# A nanobody against a thioesterase domain-containing protein

Our target is a thioesterase domain-containing protein from Negativicutes.

Target sequence: MDFPLTQRQQEIIRFYHLNPFIEYLHAAVVPKPDGTVELRLTIEPEHTNLYNIVHGGVLMTLVDTAMGAAALARNKKVVTMSLSMDFMHAVPLAKTIIATGICLHDGKHAMTLESEIKDEDGKIYAKGHGTFYVLGKFLEDEE

Starting nanobody, numbered sequentially like the target: DVQLQASGGGSVQAGGSLRLSCVASQNILADAQAGWYRQVPGSQRERVALIGSYRIYYAGSVEGRFTISRDNAKNSIYLQMNNLKPEDSAVYYCRAIYTGDYWGQGTQVTVSS

The two are predicted to dock like this:
């Protein structure tokens, strides 16, 4: 770790590491210097279909989670209202992929976010767009 | 950054036992999903055993013979391998997943018949 983590980043990391589905998926929650996090996943046979290609649902999970994490970084607890995906390239076994969330609109009651699935060389494999309902603050003792 | 040091490999006869150890350079193994993978030349690394907050996983081929454990005070994980078979021969790698995806350098296990 080459930079200090904010308290919010620490809570986001803990939040997702306490999530049994994220543990089952075998994904890392990697802090970024800008105070957000990204999801990293190295593809194992358990993530692939019979053709050794990553199941689309794995990619959808990473995108949904990355967008949710971007909302948490803005101190907003959210649930997904809609999610759309474009799958552009098949992701092969052993590839490491990265999902990041980007906030497009930060509304009082709803948020619009997007996320891309990229490899370590920057090739884009998929893109997601989502709308999210705001449930309240992530951390109540922050402004 | 985080470094993982694996040790405890060696040569044994079939039916023997070995205990692998993995020590992390930073205190992360209490919070990480950590475990052991193995690789035979020409093959992909395969999951052998994982220990996380909610479950312990074993590959079917090792269930009942191998036991993963974690010692948070020593920032270490272990793999106790009993009743070893020639097909268990491989390079064994420890891995930790937390704020990154960290791998050890591996330790050779060779089981002769």
């Amino acid at each position: 770790m080459d930079f200090p983590l904010t308290q919010r980043q620490q809570e986001i990391i803990r939040f997702y590491h306490l999530n049994p589905f994220i543990e089952y998926l075998h994904a890392a929650v990697v802090p970024k210097p800008d105070g957000t996090v990204e999801l990293r996943l190295t593809i194992e046979p358990e993530h692939t279909n019979l053709y050794n290609i990553v199941h689309g649902g794995v990619l959808m999970t990473l995108v949904d989670t990355a967008m949710g994490a971007a909302a948490l970084a803005r101190n907003k607890k959210v649930v997904t209202m809609s999610l759309s995906m474009d799958f552009m390239h098949a992701v092969p076994l052993a590839k490491t992929i990265i999902a990041t969330g980007i906030c497009l609109h930060d509304g009082k009651h709803a948020m619009t976010l997007e996320s891309e699935i990229k490899d370590e060389d920057g090739k884009i494999y998929a893109k997601g767009h989502g709308t999210f309902y705001v449930l309240g603050k992530f951390l109540e003792d922050e402004e | 950054d985080v470094q993982l040091q694996a040790s405890g490999g060696g040569s044994v006869q079939a039916g023997g036992s070995l205990r692998l150890s993995c020590v992390a350079s930073q205190n992360i193994l209490a919070d990480a999903q950590a475990g052991w993978y193995r690789q035979v030349p020409g093959s992909q690394r395969e999951r052998v055993a994982l220990i996380g907050s909610y479950r312990i996983y074993y590959a079917g081929s090792v269930e009942g013979r191998f036991t993963i454990s974690r010692d948070n005070a020593k920032n270490s994980i272990y793999l106790q391998m009993n009743n070893l078979k020639p097909e268990d021969s491989a390079v064994y790698y420890c891995r930790a997943i937390y704020t990154g995806d960290y791998w050890g350098q591996g330790t050779q296990v060779t089981v002769s018949s």

Every structure and every effect on binding that follows comes from calculation, with nothing measured at the bench.

## Around the target's E23, H26 and I13

We begin with Q33->Y + G52->S, in the nanobody's CDR1 and CDR2, and predicted binding is sharply reduced. Q33 hydrogen-bonds to the target's H26 and E23 backbone, whereas tyrosine only rests against them. S52 gains a hydrogen bond to E23, but neighboring S53 loses one. The starting design remains our reference, the best so far, on which each step builds.

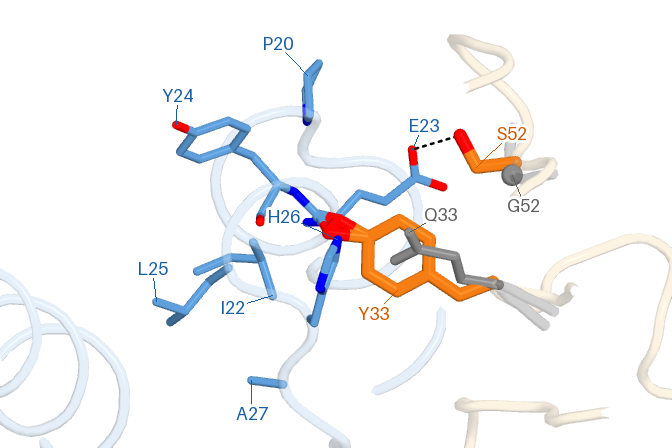
Q33->Y + G52->S beside target E23 and H26, with old side chains gray, new ones orange and target residues blue. The close-ups each come from a single predicted structure, whose polar contacts are dashed; some don't hold up in repeat predictions, and the text doesn't count them.

Next, T99->S in CDR3 underperforms in silico. Threonine sits against the target's M1, I13 and P31, while serine, a methyl group smaller, makes only glancing contacts. Nearby Y98 and D101 in the binder each lose a hydrogen bond, suggesting a more loosely seated loop.

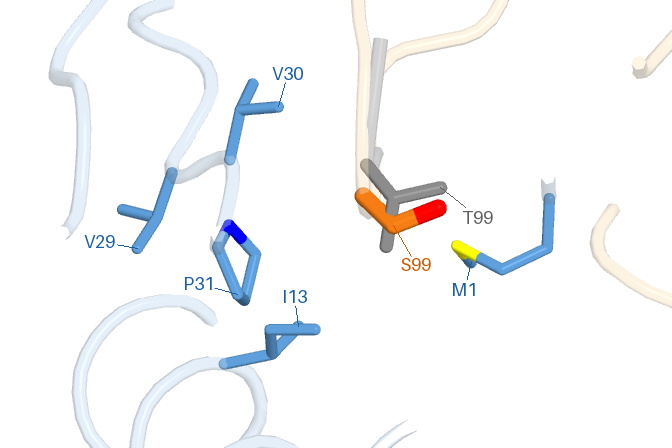
T99->S among target M1, I13, V29, V30 and P31.

The calculation strongly disfavors G52->H + R95->E. Histidine, like glycine, only grazes the target's E23. In CDR3, glutamate keeps a hydrogen bond to target H26 but gives up arginine's salt bridge with E44. Placing an acid near an acid is a plausible cost, though the mutations are not separated.

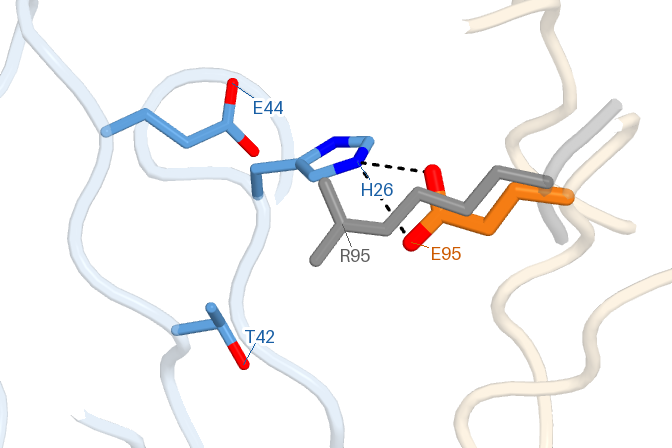
R95->E near target H26, T42 and E44.

L50->K + G100->F, in CDR2 and CDR3, is predicted to impair binding. Lysine keeps leucine's contact with target H26 and reaches the E23 backbone, while phenylalanine adds packing against V30 and R40. But the binder's Q33 loses its hold on both E23 and H26, perhaps displaced by the lysine.

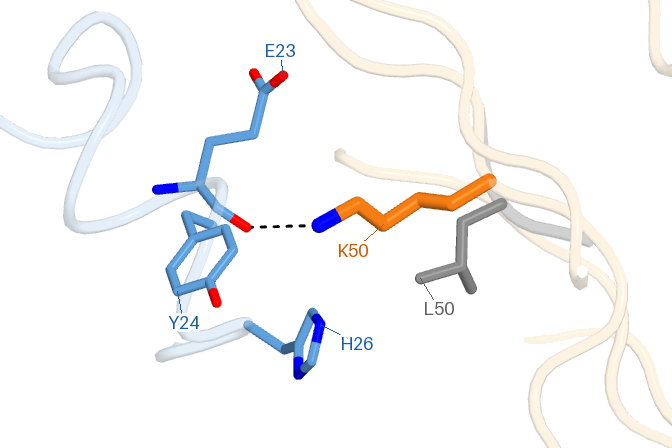
L50->K near target E23, Y24 and H26.

With R95->K + I97->F, the design underperforms badly in silico. In the reference, these CDR3 residues engage the target's H26, A28 and E44. Lysine keeps the charge and phenylalanine stays hydrophobic, yet no reliable pose emerges, so we cannot say which contacts fail.

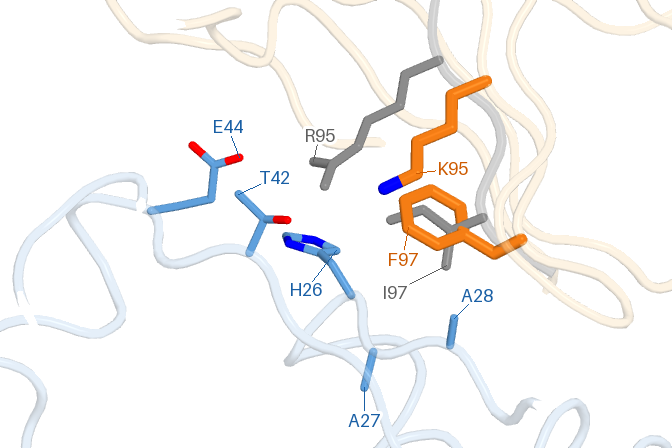
R95->K + I97->F with target H26, A28 and E44.

## The CDR2 and CDR3 loops

After Y54->F + T99->V, predicted binding is essentially unchanged. Removing the hydroxyl in CDR2 costs a hydrogen bond to the target's L18 backbone, but the ring still lies against L18, P20 and E23, and now N19. Valine retains target M1 and I13 while losing P31. We keep the reference.

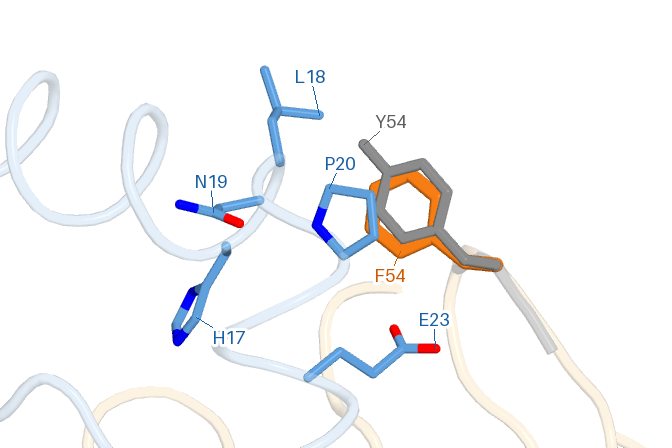
Y54->F beside target L18, N19, P20 and E23.

Y98->L alone is predicted to impair binding severely. This CDR3 tyrosine packs against the target's I13 and H17, and its backbone hydrogen-bonds to H17 and V29. Leucine loses both the I13 contact and the H17 bond, so hydrophobicity without the ring's reach appears insufficient.

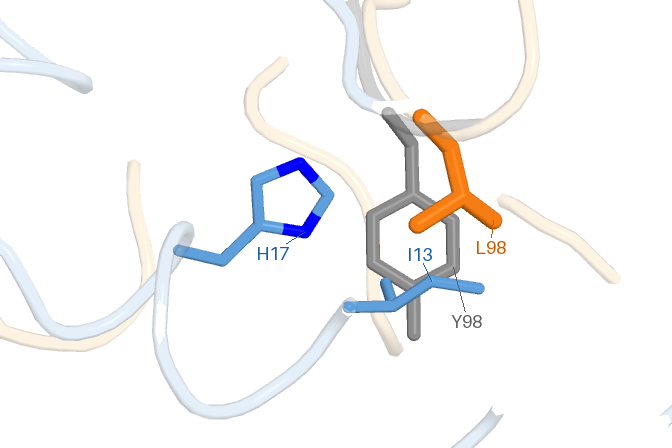
Y98->L next to target I13 and H17.

G52->A + R55->G, both in CDR2, is heavily disfavored by the calculation. R55's backbone bond to target E23 disappears, neither new residue holds a steady contact, and the nanobody docks differently. Moving a glycine can change the shapes a loop adopts, which may be the cause.

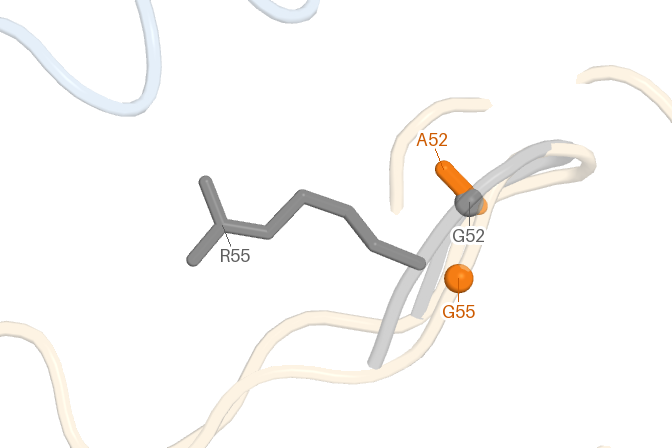
G52->A + R55->G, with the old binder overlaid on the new pose and no target residue near enough to draw.

G100->L leaves predicted binding about level. Despite its bulk, leucine merely brushes the target's A28 and V30, as glycine does. Elsewhere, the binder's Y57 gains contacts while Q33, Q44 and R47 lose some. The mutation is not retained.

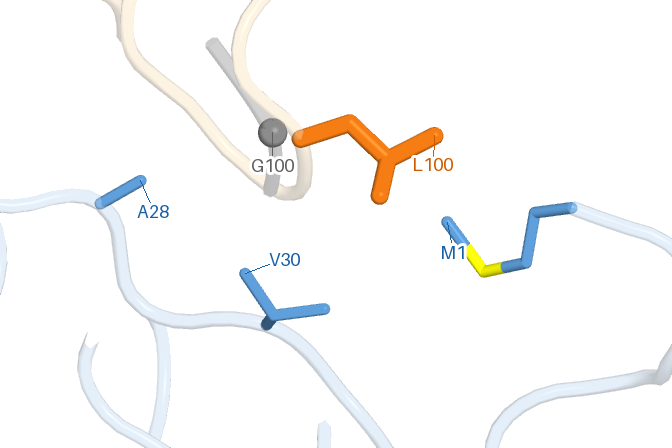
G100->L near target M1, A28 and V30.

R55->E + T99->Y underperforms in silico. Glutamate lacks arginine's backbone bond to target E23 and brings a like charge near it. Tyrosine trades target M1 and P31 for L5, while the binder's Y98 loses its I13 packing and H17 bond, possibly crowded by the second ring.

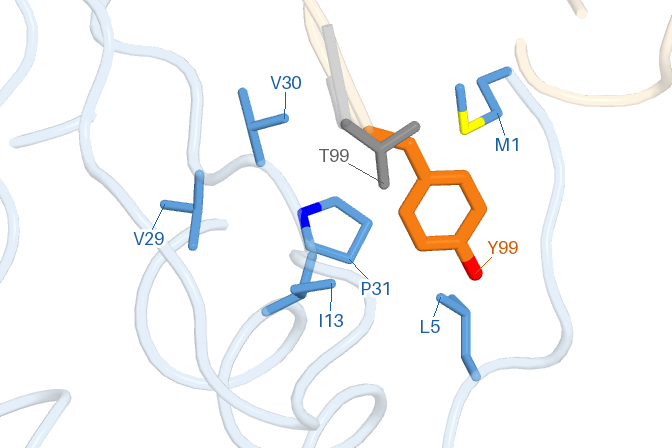
T99->Y among target M1, L5, I13 and P31.

Predicted binding falls steeply with Y98->N + G100->P. Asparagine keeps none of tyrosine's contacts and just skims the target's A28, and proline finds no stable partner. The binder's D101 also loses its bond to target T42. A smaller side chain and a constrained backbone may together unseat CDR3.

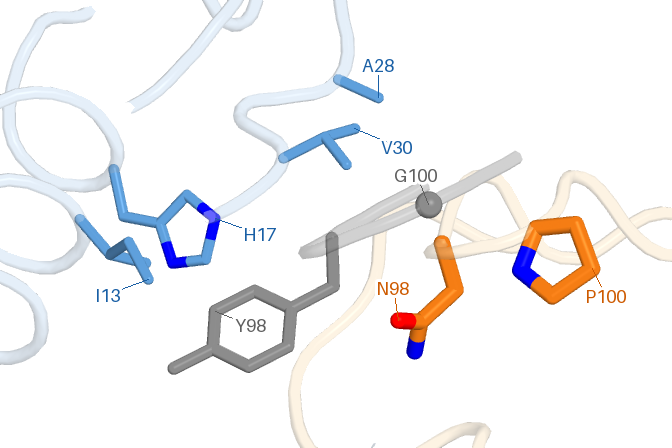
Y98->N + G100->P with target I13, H17, A28 and V30.

R55->T + T99->P is likewise strongly disfavored by the calculation. Position 55 again loses its backbone bond to target E23. Proline keeps only the I13 contact, and its restricted backbone may explain why adjacent Y98 loses its bond to target H17.

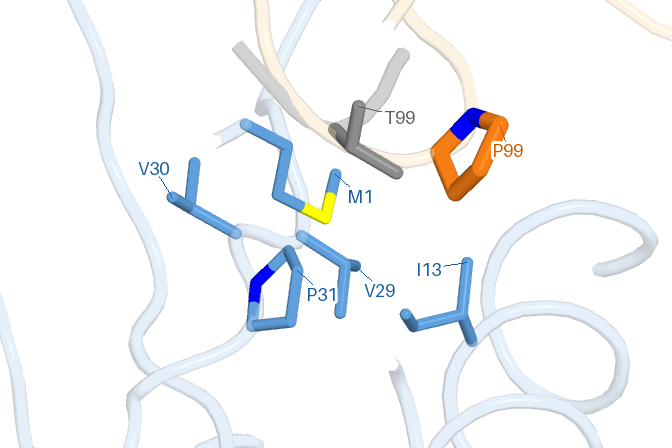
T99->P among target M1, I13 and P31.

Now take Y54->F by itself, which outperforms the reference in silico. As before, the ring gives up the bond to target L18, keeps its packing and touches N19. A less polar ring may suit the L18 and P20 surface, although the contacts do not clearly explain the gain. By inference, T99->V offset this benefit earlier. F54 enters the reference.

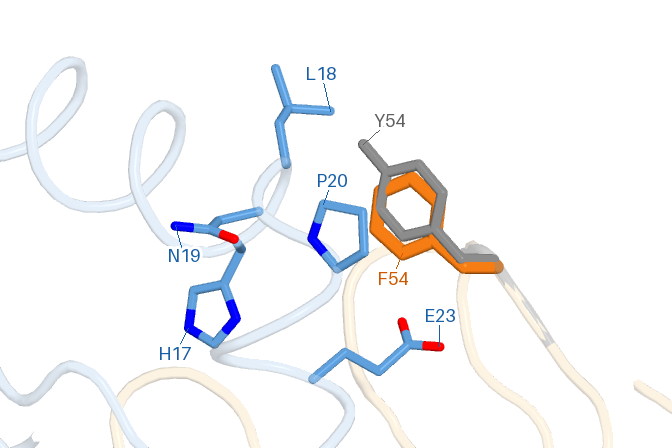
Y54->F against target L18, N19, P20 and E23.

## The target's H26 and the surface from I13 to R40

On that background, L50->N + T99->D is predicted to improve binding. Asparagine touches target H26 as leucine did, and aspartate contacts M1 and I13 where threonine, in this reference, contacts I13 and P31. The binder's Q33 and Y37 both regain hydrogen bonds to H26. A compact polar neighbor may help them settle, but we cannot credit either mutation alone. Both are carried forward.

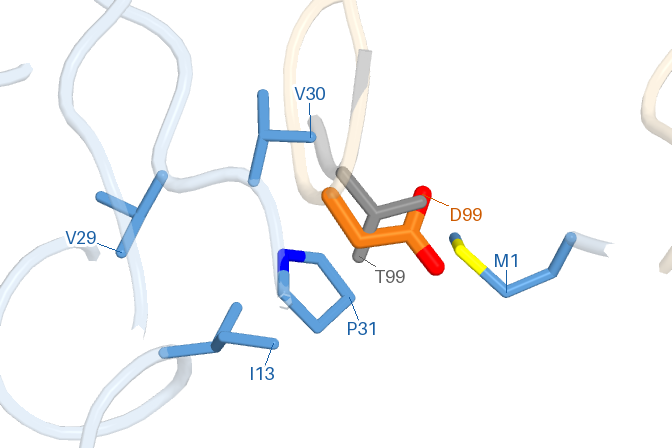
T99->D near target M1, I13 and P31.

Y98->I reduces predicted binding. Of tyrosine's contacts, only the backbone bond to target V29 survives. The binder's D31 and S53 pick up bonds to H17, apparently too little to replace the ring's packing against I13 and H17.

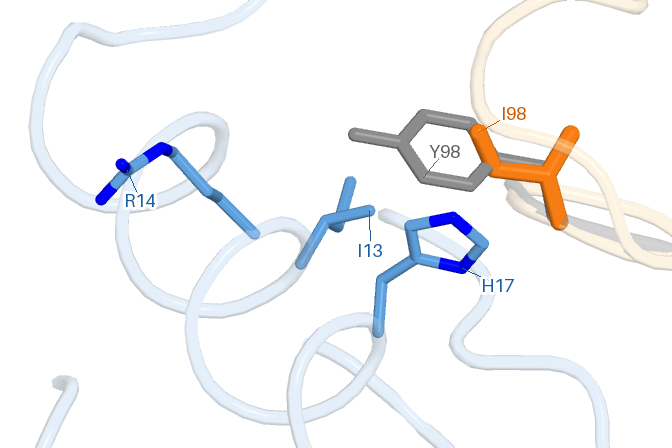
Y98->I beside target I13, R14 and H17.

I97->Y + Y98->R underperforms by a wide margin in silico. It replaces the isoleucine lying on target H26 and A28 with a ring, and the neighboring ring with a charge. The pose is too uncertain to interpret, as in the earlier step that made position 97 aromatic.

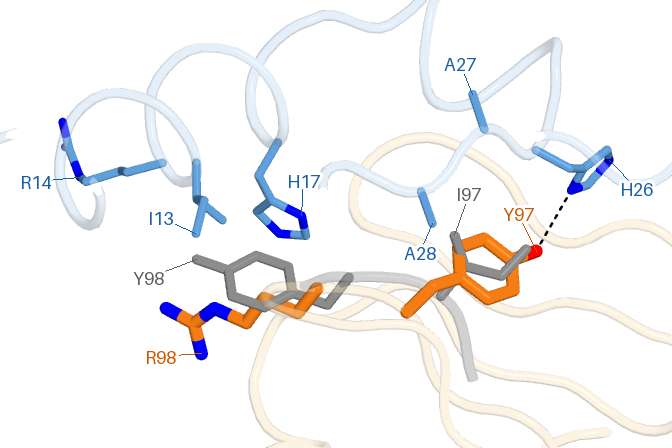
I97->Y + Y98->R with target I13, H17, H26 and A28.

The calculation disfavors F54->Y + Y98->H. Tyrosine restores the bond to target L18, but reverses a mutation already predicted to help. Histidine preserves the backbone bonds and H17 packing, yet its smaller ring misses target I13. Both changes may contribute.

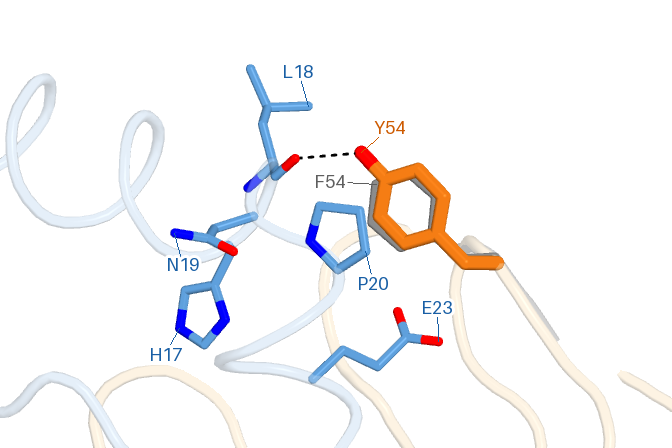
F54->Y beside target L18, P20 and E23.

With S53->H + G100->Y, predicted binding is improved. In CDR2, histidine keeps serine's backbone bond to target E23. In CDR3, tyrosine packs against target V30 and R40, which glycine cannot do, and hydrogen-bonds to R40. Those additions are the likelier explanation, though neither mutation is tested alone. Both join the reference.

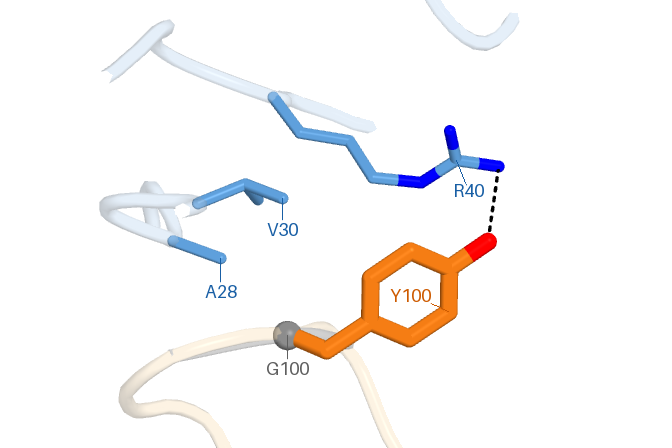
G100->Y near target A28, V30 and R40.

## What this target wants

Our best design carries L50->N + S53->H + Y54->F + T99->D + G100->Y. It far outperforms the starting nanobody in silico, with a confidently modelled interface.

Final sequence: DVQLQASGGGSVQAGGSLRLSCVASQNILADAQAGWYRQVPGSQRERVANIGHFRIYYAGSVEGRFTISRDNAKNSIYLQMNNLKPEDSAVYYCRAIYDYDYWGQGTQVTVSS

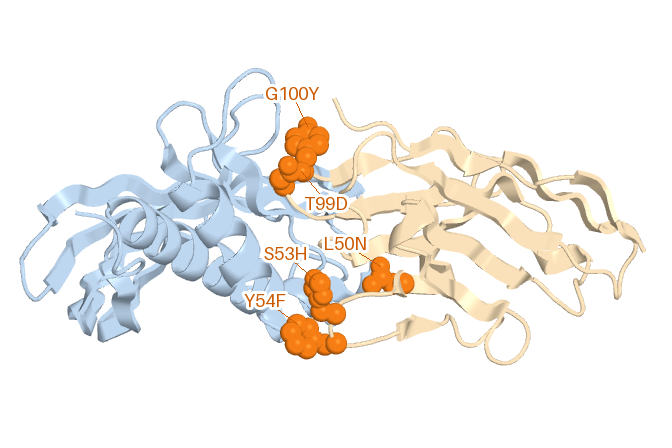
The whole final complex, with the target pale blue, the binder pale orange and side chains that differ from the start as orange spheres.

So what do the predictions favor? In CDR3, they favor tyrosine at 98, spanning the target's I13 and H17, with isoleucine at 97 against H26 and A28. Tyrosine at 100 extends the interface to V30 and R40. Position 99 does best with aspartate, though only seen together with N50.

Around the target's H26, the favored binder residues are polar: Q33 and N50, with R47 and R95 supplying positive charge to the nearby acidic patch of E44 and E46. In CDR2, the predictions prefer phenylalanine at 54 against L18 and P20, with the backbone of positions 53 to 55 bonded to E23.

They argue against replacing Y98, since every design that does so underperforms. On the weaker evidence of paired mutations, they also discourage changing G52, R55 or R95, putting a ring at 97, or placing proline at 99 or 100.